User: The target is the Bdellovibrio RNA-binding protein KhpA.

Target sequence: MTDPSEIKVIRKRPEPKDLDSGRVREEGKELLQALIRGLVDHPDSIVVSYSFGDKTTVYKVECDQKCLGQIIGAKGKNINGVRAVISATLARKGVRAVVEIPYYCVDA

Starting minibinder: HSELEIRRLKEEIRDQKKKVRQSRRWARKAVRNKRRKKGSGSYTEEDKDIENYYIDTLLKKLEVLRNLEQDLREAQQ

A model of the two together, with the target as the first chain:
Amino acid sequence: MTDPSEIKVIRKRPEPKDLDSGRVREEGKELLQALIRGLVDHPDSIVVSYSFGDKTTVYKVECDQKCLGQIIGAKGKNINGVRAVISATLARKGVRAVVEIPYYCVDA
Amino acid sequence: HSELEIRRLKEEIRDQKKKVRQSRRWARKAVRNKRRKKGSGSYTEEDKDIENYYIDTLLKKLEVLRNLEQDLREAQQ
Repeated sequence: MTDPSEIKVIRKRPEPKDLDSGRVREEGKELLQALIRGLVDHPDSIVVSYSFGDKTTVYKVECDQKCLGQIIGAKGKNINGVRAVISATLARKGVRAVVEIPYYCVDA
Repeated sequence: HSELEIRRLKEEIRDQKKKVRQSRRWARKAVRNKRRKKGSGSYTEEDKDIENYYIDTLLKKLEVLRNLEQDLREAQQ
């Protein structure tokens, strides 16, 4: 009835000239997500996305409102440390990155 | 060459102004939240840290905008 013999896993590669930047941005997303998830009580609520233009990749961190203070930390120490690590790591690979936390409505 | 740089700078300034407007909206919401919580006696150090983060973010984006505007003025000389 069903023929499973034609199951092929084909890894589609992007165009070579965009490949390094694309990989670096995805690696940055995964690293940023891991760092932020380590700072909060509700890590499953953490969603990281990014957008980019000619010069800068902007990472956005979305979270439950209860996590916002945990990500920022006392006097901003947490988010400043995260930004420093992300910025330095991606700059070594040729990508300028910034990290933002959009403000979400608080108190459900 | 010089004309291309001016066009590029004008585009960057337009984009930066959009980022400043969005960041200003976020900072205003954080300040409004602080006022609400201070009125009800629920304001905490965490709320202060959140507000400071958004105000500092806005100030940084305004500085970038000022630098771009200066660059444009210099390119037009």

All structures and outcomes here are predictions, not measurements.

Does phenylalanine in place of Tyr53, on the binder's second helix, help or harm binding?

Advisor: It is predicted to help, and this variant becomes the current lead. The ring still lies against the target's Ile72, Ile79, Arg83 and Ile101, but hydrogen bonds to Arg83 and the Ile101 backbone disappear. They may not repay the cost of burying a hydroxyl among isoleucines.

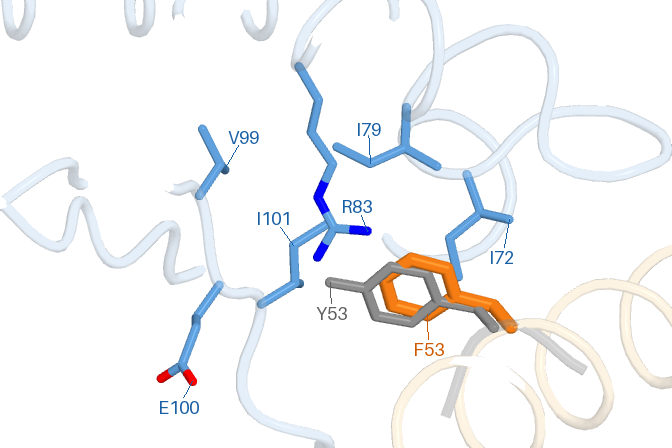
Phenylalanine (orange) in place of Tyr53 (gray), with target residues in blue, including Ile72, Ile79, Arg83 and Ile101. The close-ups each come from a single predicted structure, whose polar contacts are dashed; the text follows the consensus of the predictions, so the two can differ.

User: Does valine in place of the neighboring Tyr54 damage the interface?

Advisor: Yes, predicted binding suffers greatly. Valine keeps contact with target Tyr103 but loses Leu68 and the hydrogen bond to the Ile101 backbone, probably because it is short and has no hydroxyl.

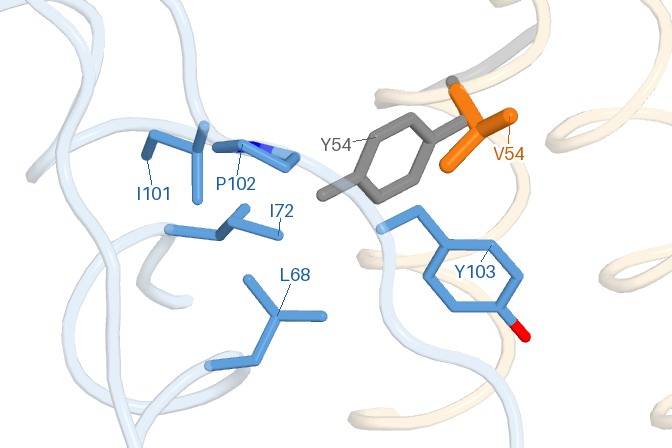
Valine in place of Tyr54, with target Leu68, Ile101 and Tyr103.

User: Is binding gained or reduced with aspartate in place of Glu12, on the first helix?

Advisor: Neither; predicted binding is about unchanged, so Glu12 stays. The shorter acid loses a salt bridge to target Lys55, which apparently contributes little.

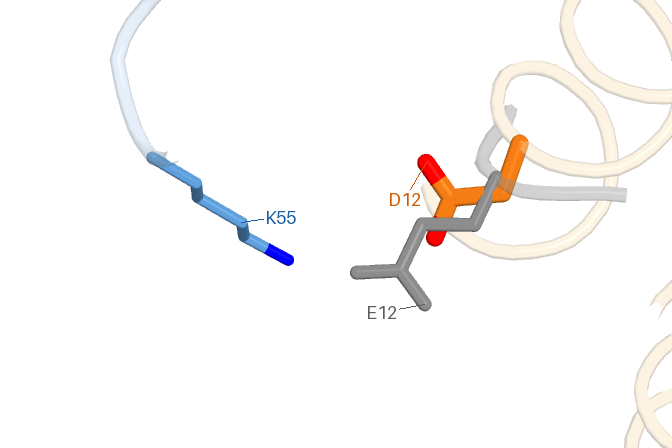
Aspartate in place of Glu12, with target Lys55.

User: With isoleucine in place of Trp26, also on the first helix, does binding go down?

Advisor: Yes, it is expected to fall sharply. Tryptophan covers target Pro102 and Tyr103, while isoleucine reaches only Tyr103, suggesting that this loop needs a broad, flat partner. Binder Ile50 also loses its contact with Tyr103.

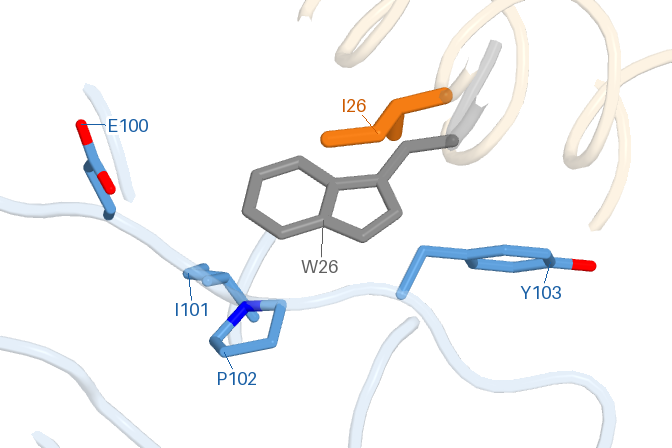
Isoleucine in place of Trp26, with target Pro102 and Tyr103.

User: Tell me whether leucine in place of Phe53 helps or harms.

Advisor: It harms predicted binding, so phenylalanine stays. Leucine still meets the target's isoleucines but misses Arg83, and binder Ile50 slips away from target Gly69 and Tyr103. The ring seems to fill this site better.

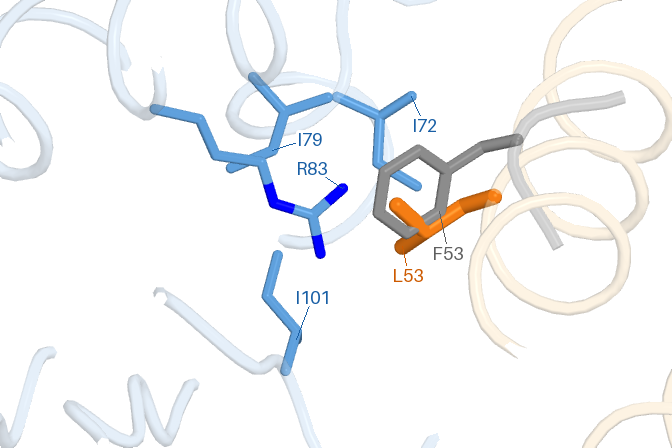
Leucine in place of Phe53, with target Ile72, Ile79, Arg83 and Ile101.

User: Would glycine in place of Ala30, on the first helix, damage the interface?

Advisor: Yes, binding is predicted to suffer. Alanine's methyl group rests against target Tyr103, a contact that nearly vanishes with glycine. Glycine may also loosen the helix.

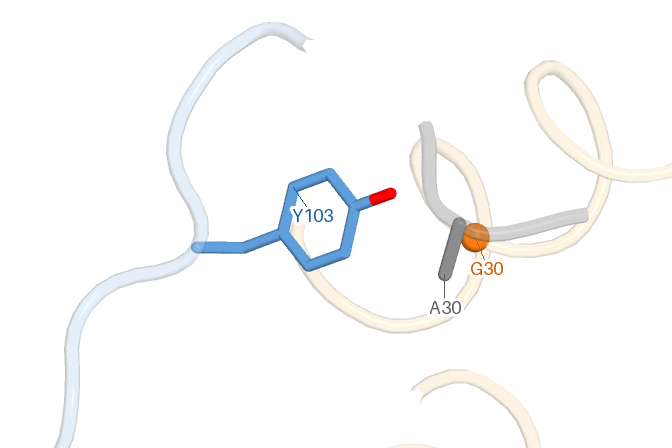
Glycine in place of Ala30, with target Tyr103.

User: Is binding gained or reduced with lysine in place of Trp26?

Advisor: Greatly reduced, in the prediction. The binder cannot be placed reliably, so its new contacts are unknown. A flexible, charged chain presumably cannot replace the rings lying over target Pro102 and Tyr103.

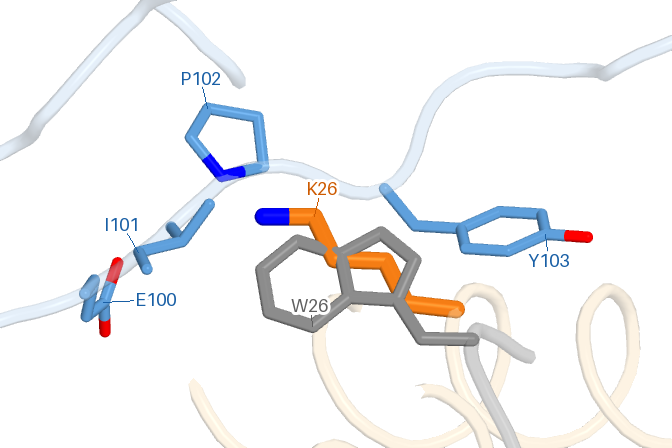
Lysine in place of Trp26, with target Pro102 and Tyr103.

User: Does binding go down with phenylalanine in place of Ile50, on the second helix?

Advisor: No, predicted binding rises sharply, making this the current lead. Phenylalanine keeps target Leu68 and Ile72 while giving up Gly69 and Tyr103. The binder shifts, bringing its Leu9 against target Lys55 and letting its Glu12 trade the Lys55 salt bridge for a hydrogen bond to the target's Asp54 backbone. Both the larger hydrophobic side chain and the new seating may contribute.

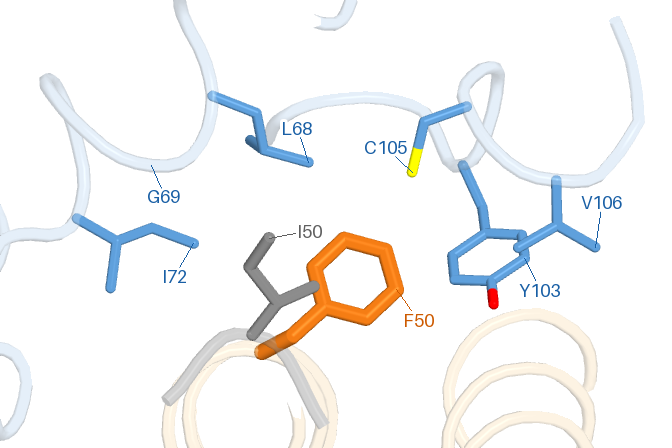
Phenylalanine in place of Ile50, with target Leu68, Gly69, Ile72 and Tyr103.

User: Does methionine in place of Lys29, on the first helix, help or harm?

Advisor: Neither, really, by prediction, and the current lead stands. Both side chains lean on target Tyr103, so that contact seems not to depend on charge.

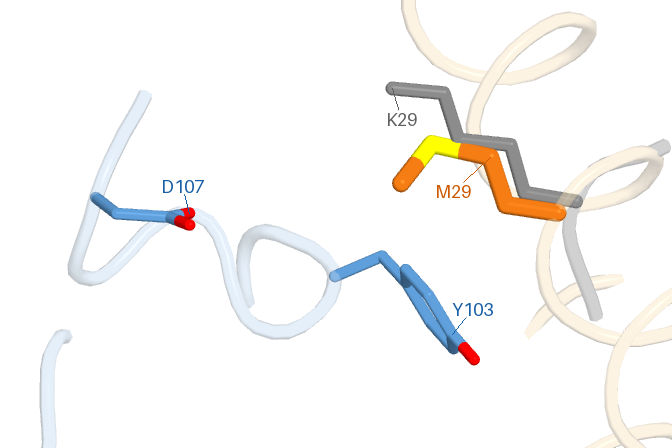
Methionine in place of Lys29, with target Tyr103 and Asp107.

User: Does tryptophan in place of Phe50 damage the interface?

Advisor: Yes, modelled binding suffers badly. Tryptophan retains target Leu68 and Ile72 and adds Tyr103, so the contacts don't explain the loss. It may be too bulky to sit comfortably.

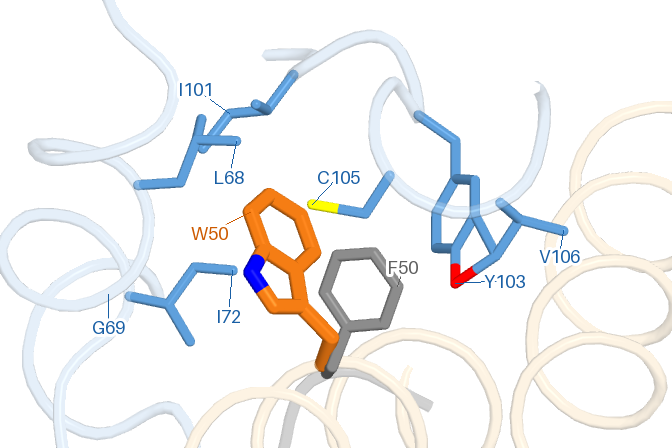
Tryptophan in place of Phe50, with target Leu68, Ile72 and Tyr103.

User: Is binding gained or reduced with valine in place of Thr57, on the second helix?

Advisor: Predicted binding is much reduced. Threonine hydrogen-bonds to target Arg83 and sits against Glu100, whereas valine only grazes them and Val99. The side chains are similar in shape, which points to the missing hydroxyl.

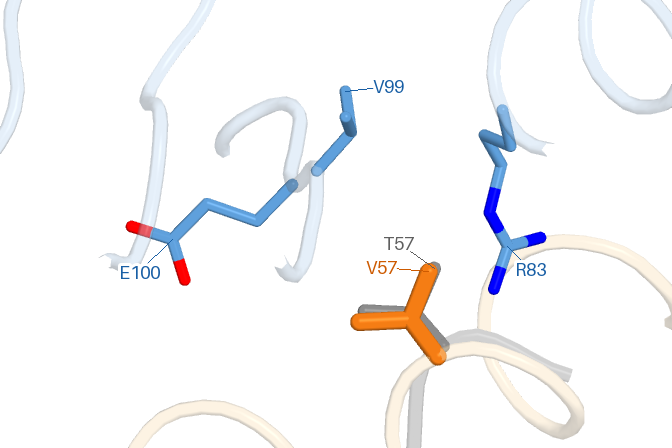
Valine in place of Thr57, with target Arg83, Val99 and Glu100.

User: With glutamine in place of Tyr54, does binding drop?

Advisor: Yes, it is predicted to drop steeply, and no dependable arrangement of the complex emerges. In the current lead, tyrosine hydrogen-bonds to the target backbone at Ile101 and Pro102 and touches Tyr103. Glutamine can form hydrogen bonds too, but probably lacks the necessary reach and rigid ring.

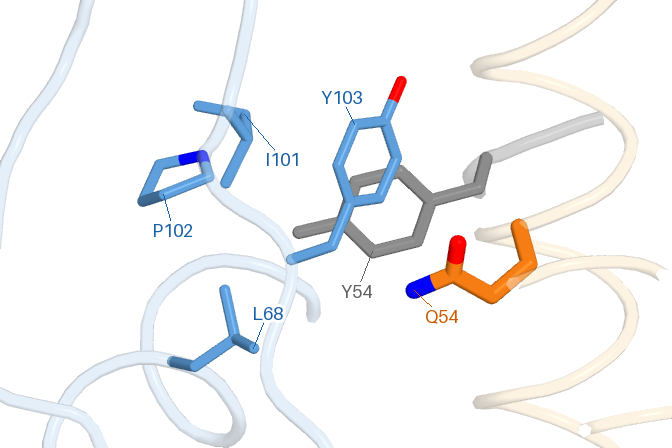
Glutamine in place of Tyr54, with target Ile101, Pro102 and Tyr103.

User: Tell me whether histidine in place of Thr57 helps or harms.

Advisor: It harms predicted binding severely, leaving the binder's placement uncertain. Taken with valine, this suggests that the spot beside target Arg83 and Glu100 needs something both small and polar.

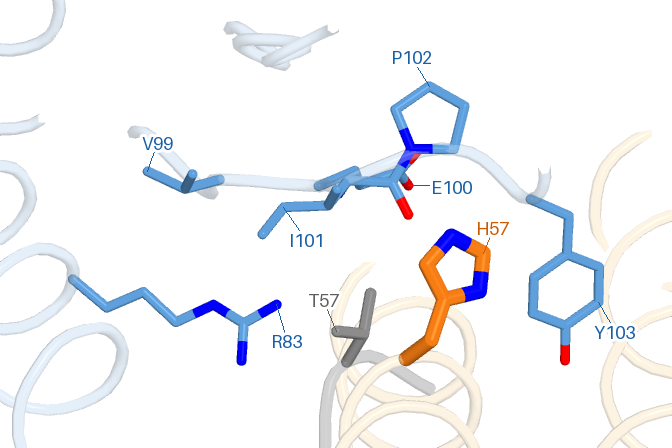
Histidine in place of Thr57, with target Arg83 and Glu100.

User: Would glutamate in place of Asp71, late in the second helix, damage the interface?

Advisor: No, binding is expected to hold about level, and Asp71 stays. Glutamate keeps the salt bridge to target Arg96 and adds one to Lys55, without evident benefit.

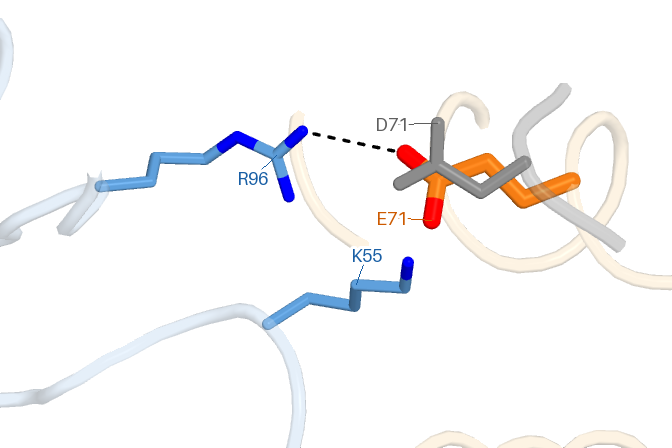
Glutamate in place of Asp71, with target Lys55 and Arg96.

User: Is binding gained or reduced with asparagine in place of Lys19 and methionine in place of Lys29 on the first helix, plus leucine in place of Asn67 on the second?

Advisor: Gained, by prediction, and all three enter the current lead. Asn19 loses lysine's hydrogen bond to target Ser51 and most of its contact with Val58. Met29 and Leu67 meet target Tyr103 and Arg96 respectively, as their predecessors do. These contacts don't explain the gain, and methionine alone is about neutral, so no single substitution can take the credit.

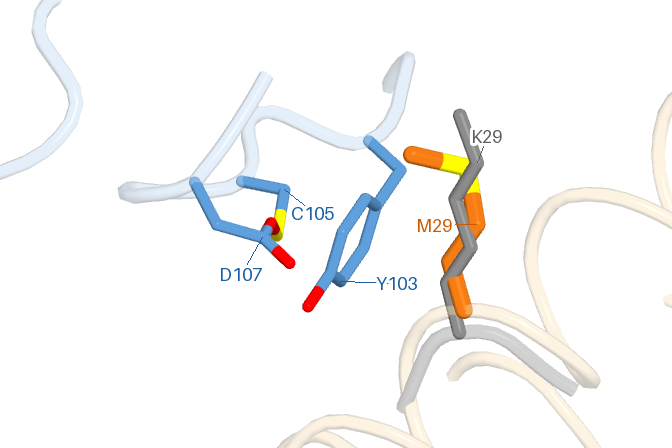
Methionine in place of Lys29, with target Tyr103, Cys105 and Asp107.

User: Does binding go down with methionine in place of Leu4 and tryptophan in place of Arg8 on the first helix, plus serine in place of Asp49 on the second?

Advisor: Yes, computed binding falls a long way, and none is kept. The binder sits differently, with Trp8 against target Ser51, Phe52, Gly53 and Val58, and arginine's salt bridge to target Asp54 gone. Ser49 loses aspartate's hydrogen bond to the target's Lys75 backbone, while binder position 4 makes no lasting contact either way. The lost polar contacts may matter, but their effects cannot be separated.

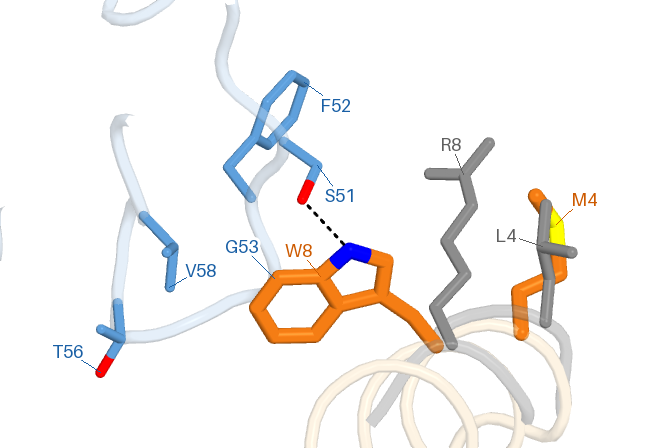
Tryptophan in place of Arg8 and methionine in place of Leu4, with the old binder overlaid on the new pose and target Ser51, Phe52, Gly53 and Val58 drawn.

User: Which variant ranks best overall?

Advisor: The one carrying Asn19, Met29, Phe50, Phe53 and Leu67, which is predicted to bind far better than the start, with a confidently modelled interface.

Its sequence: HSELEIRRLKEEIRDQKKNVRQSRRWARMAVRNKRRKKGSGSYTEEDKDFENFYIDTLLKKLEVLRLLEQDLREAQQ

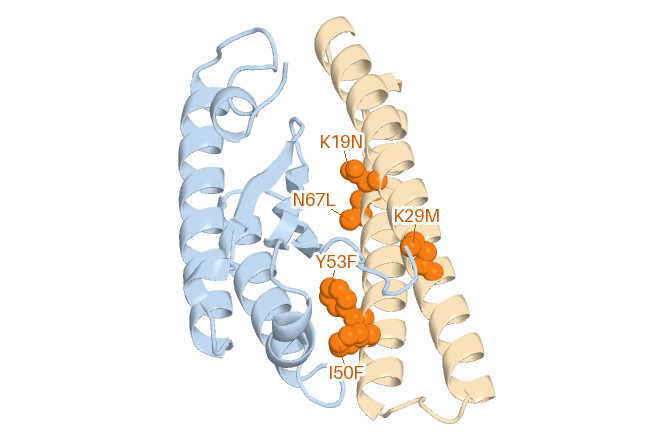
The final complex, with the target pale blue, the binder pale orange and side chains that differ from the start as orange spheres.

User: What does this target want from a binder?

Advisor: The predictions favor a core of well-fitted aromatic rings. Phenylalanines at binder positions 50 and 53 cover the target's hydrophobic patch of Leu68, Ile72, Ile79 and Ile101. Binder Trp26 lies across target Pro102 and Tyr103, while binder Tyr54 hydrogen-bonds to that loop's backbone. Position 57 is best as a small, polar threonine facing target Arg83. The acids at binder positions 12 and 71 appear to tolerate changes in length.

The predictions disfavor removing the rings at 26, 53 or 54, adding a hydroxyl at 53, enlarging 50 to tryptophan, placing glycine at 30, and making 57 either nonpolar or bulky.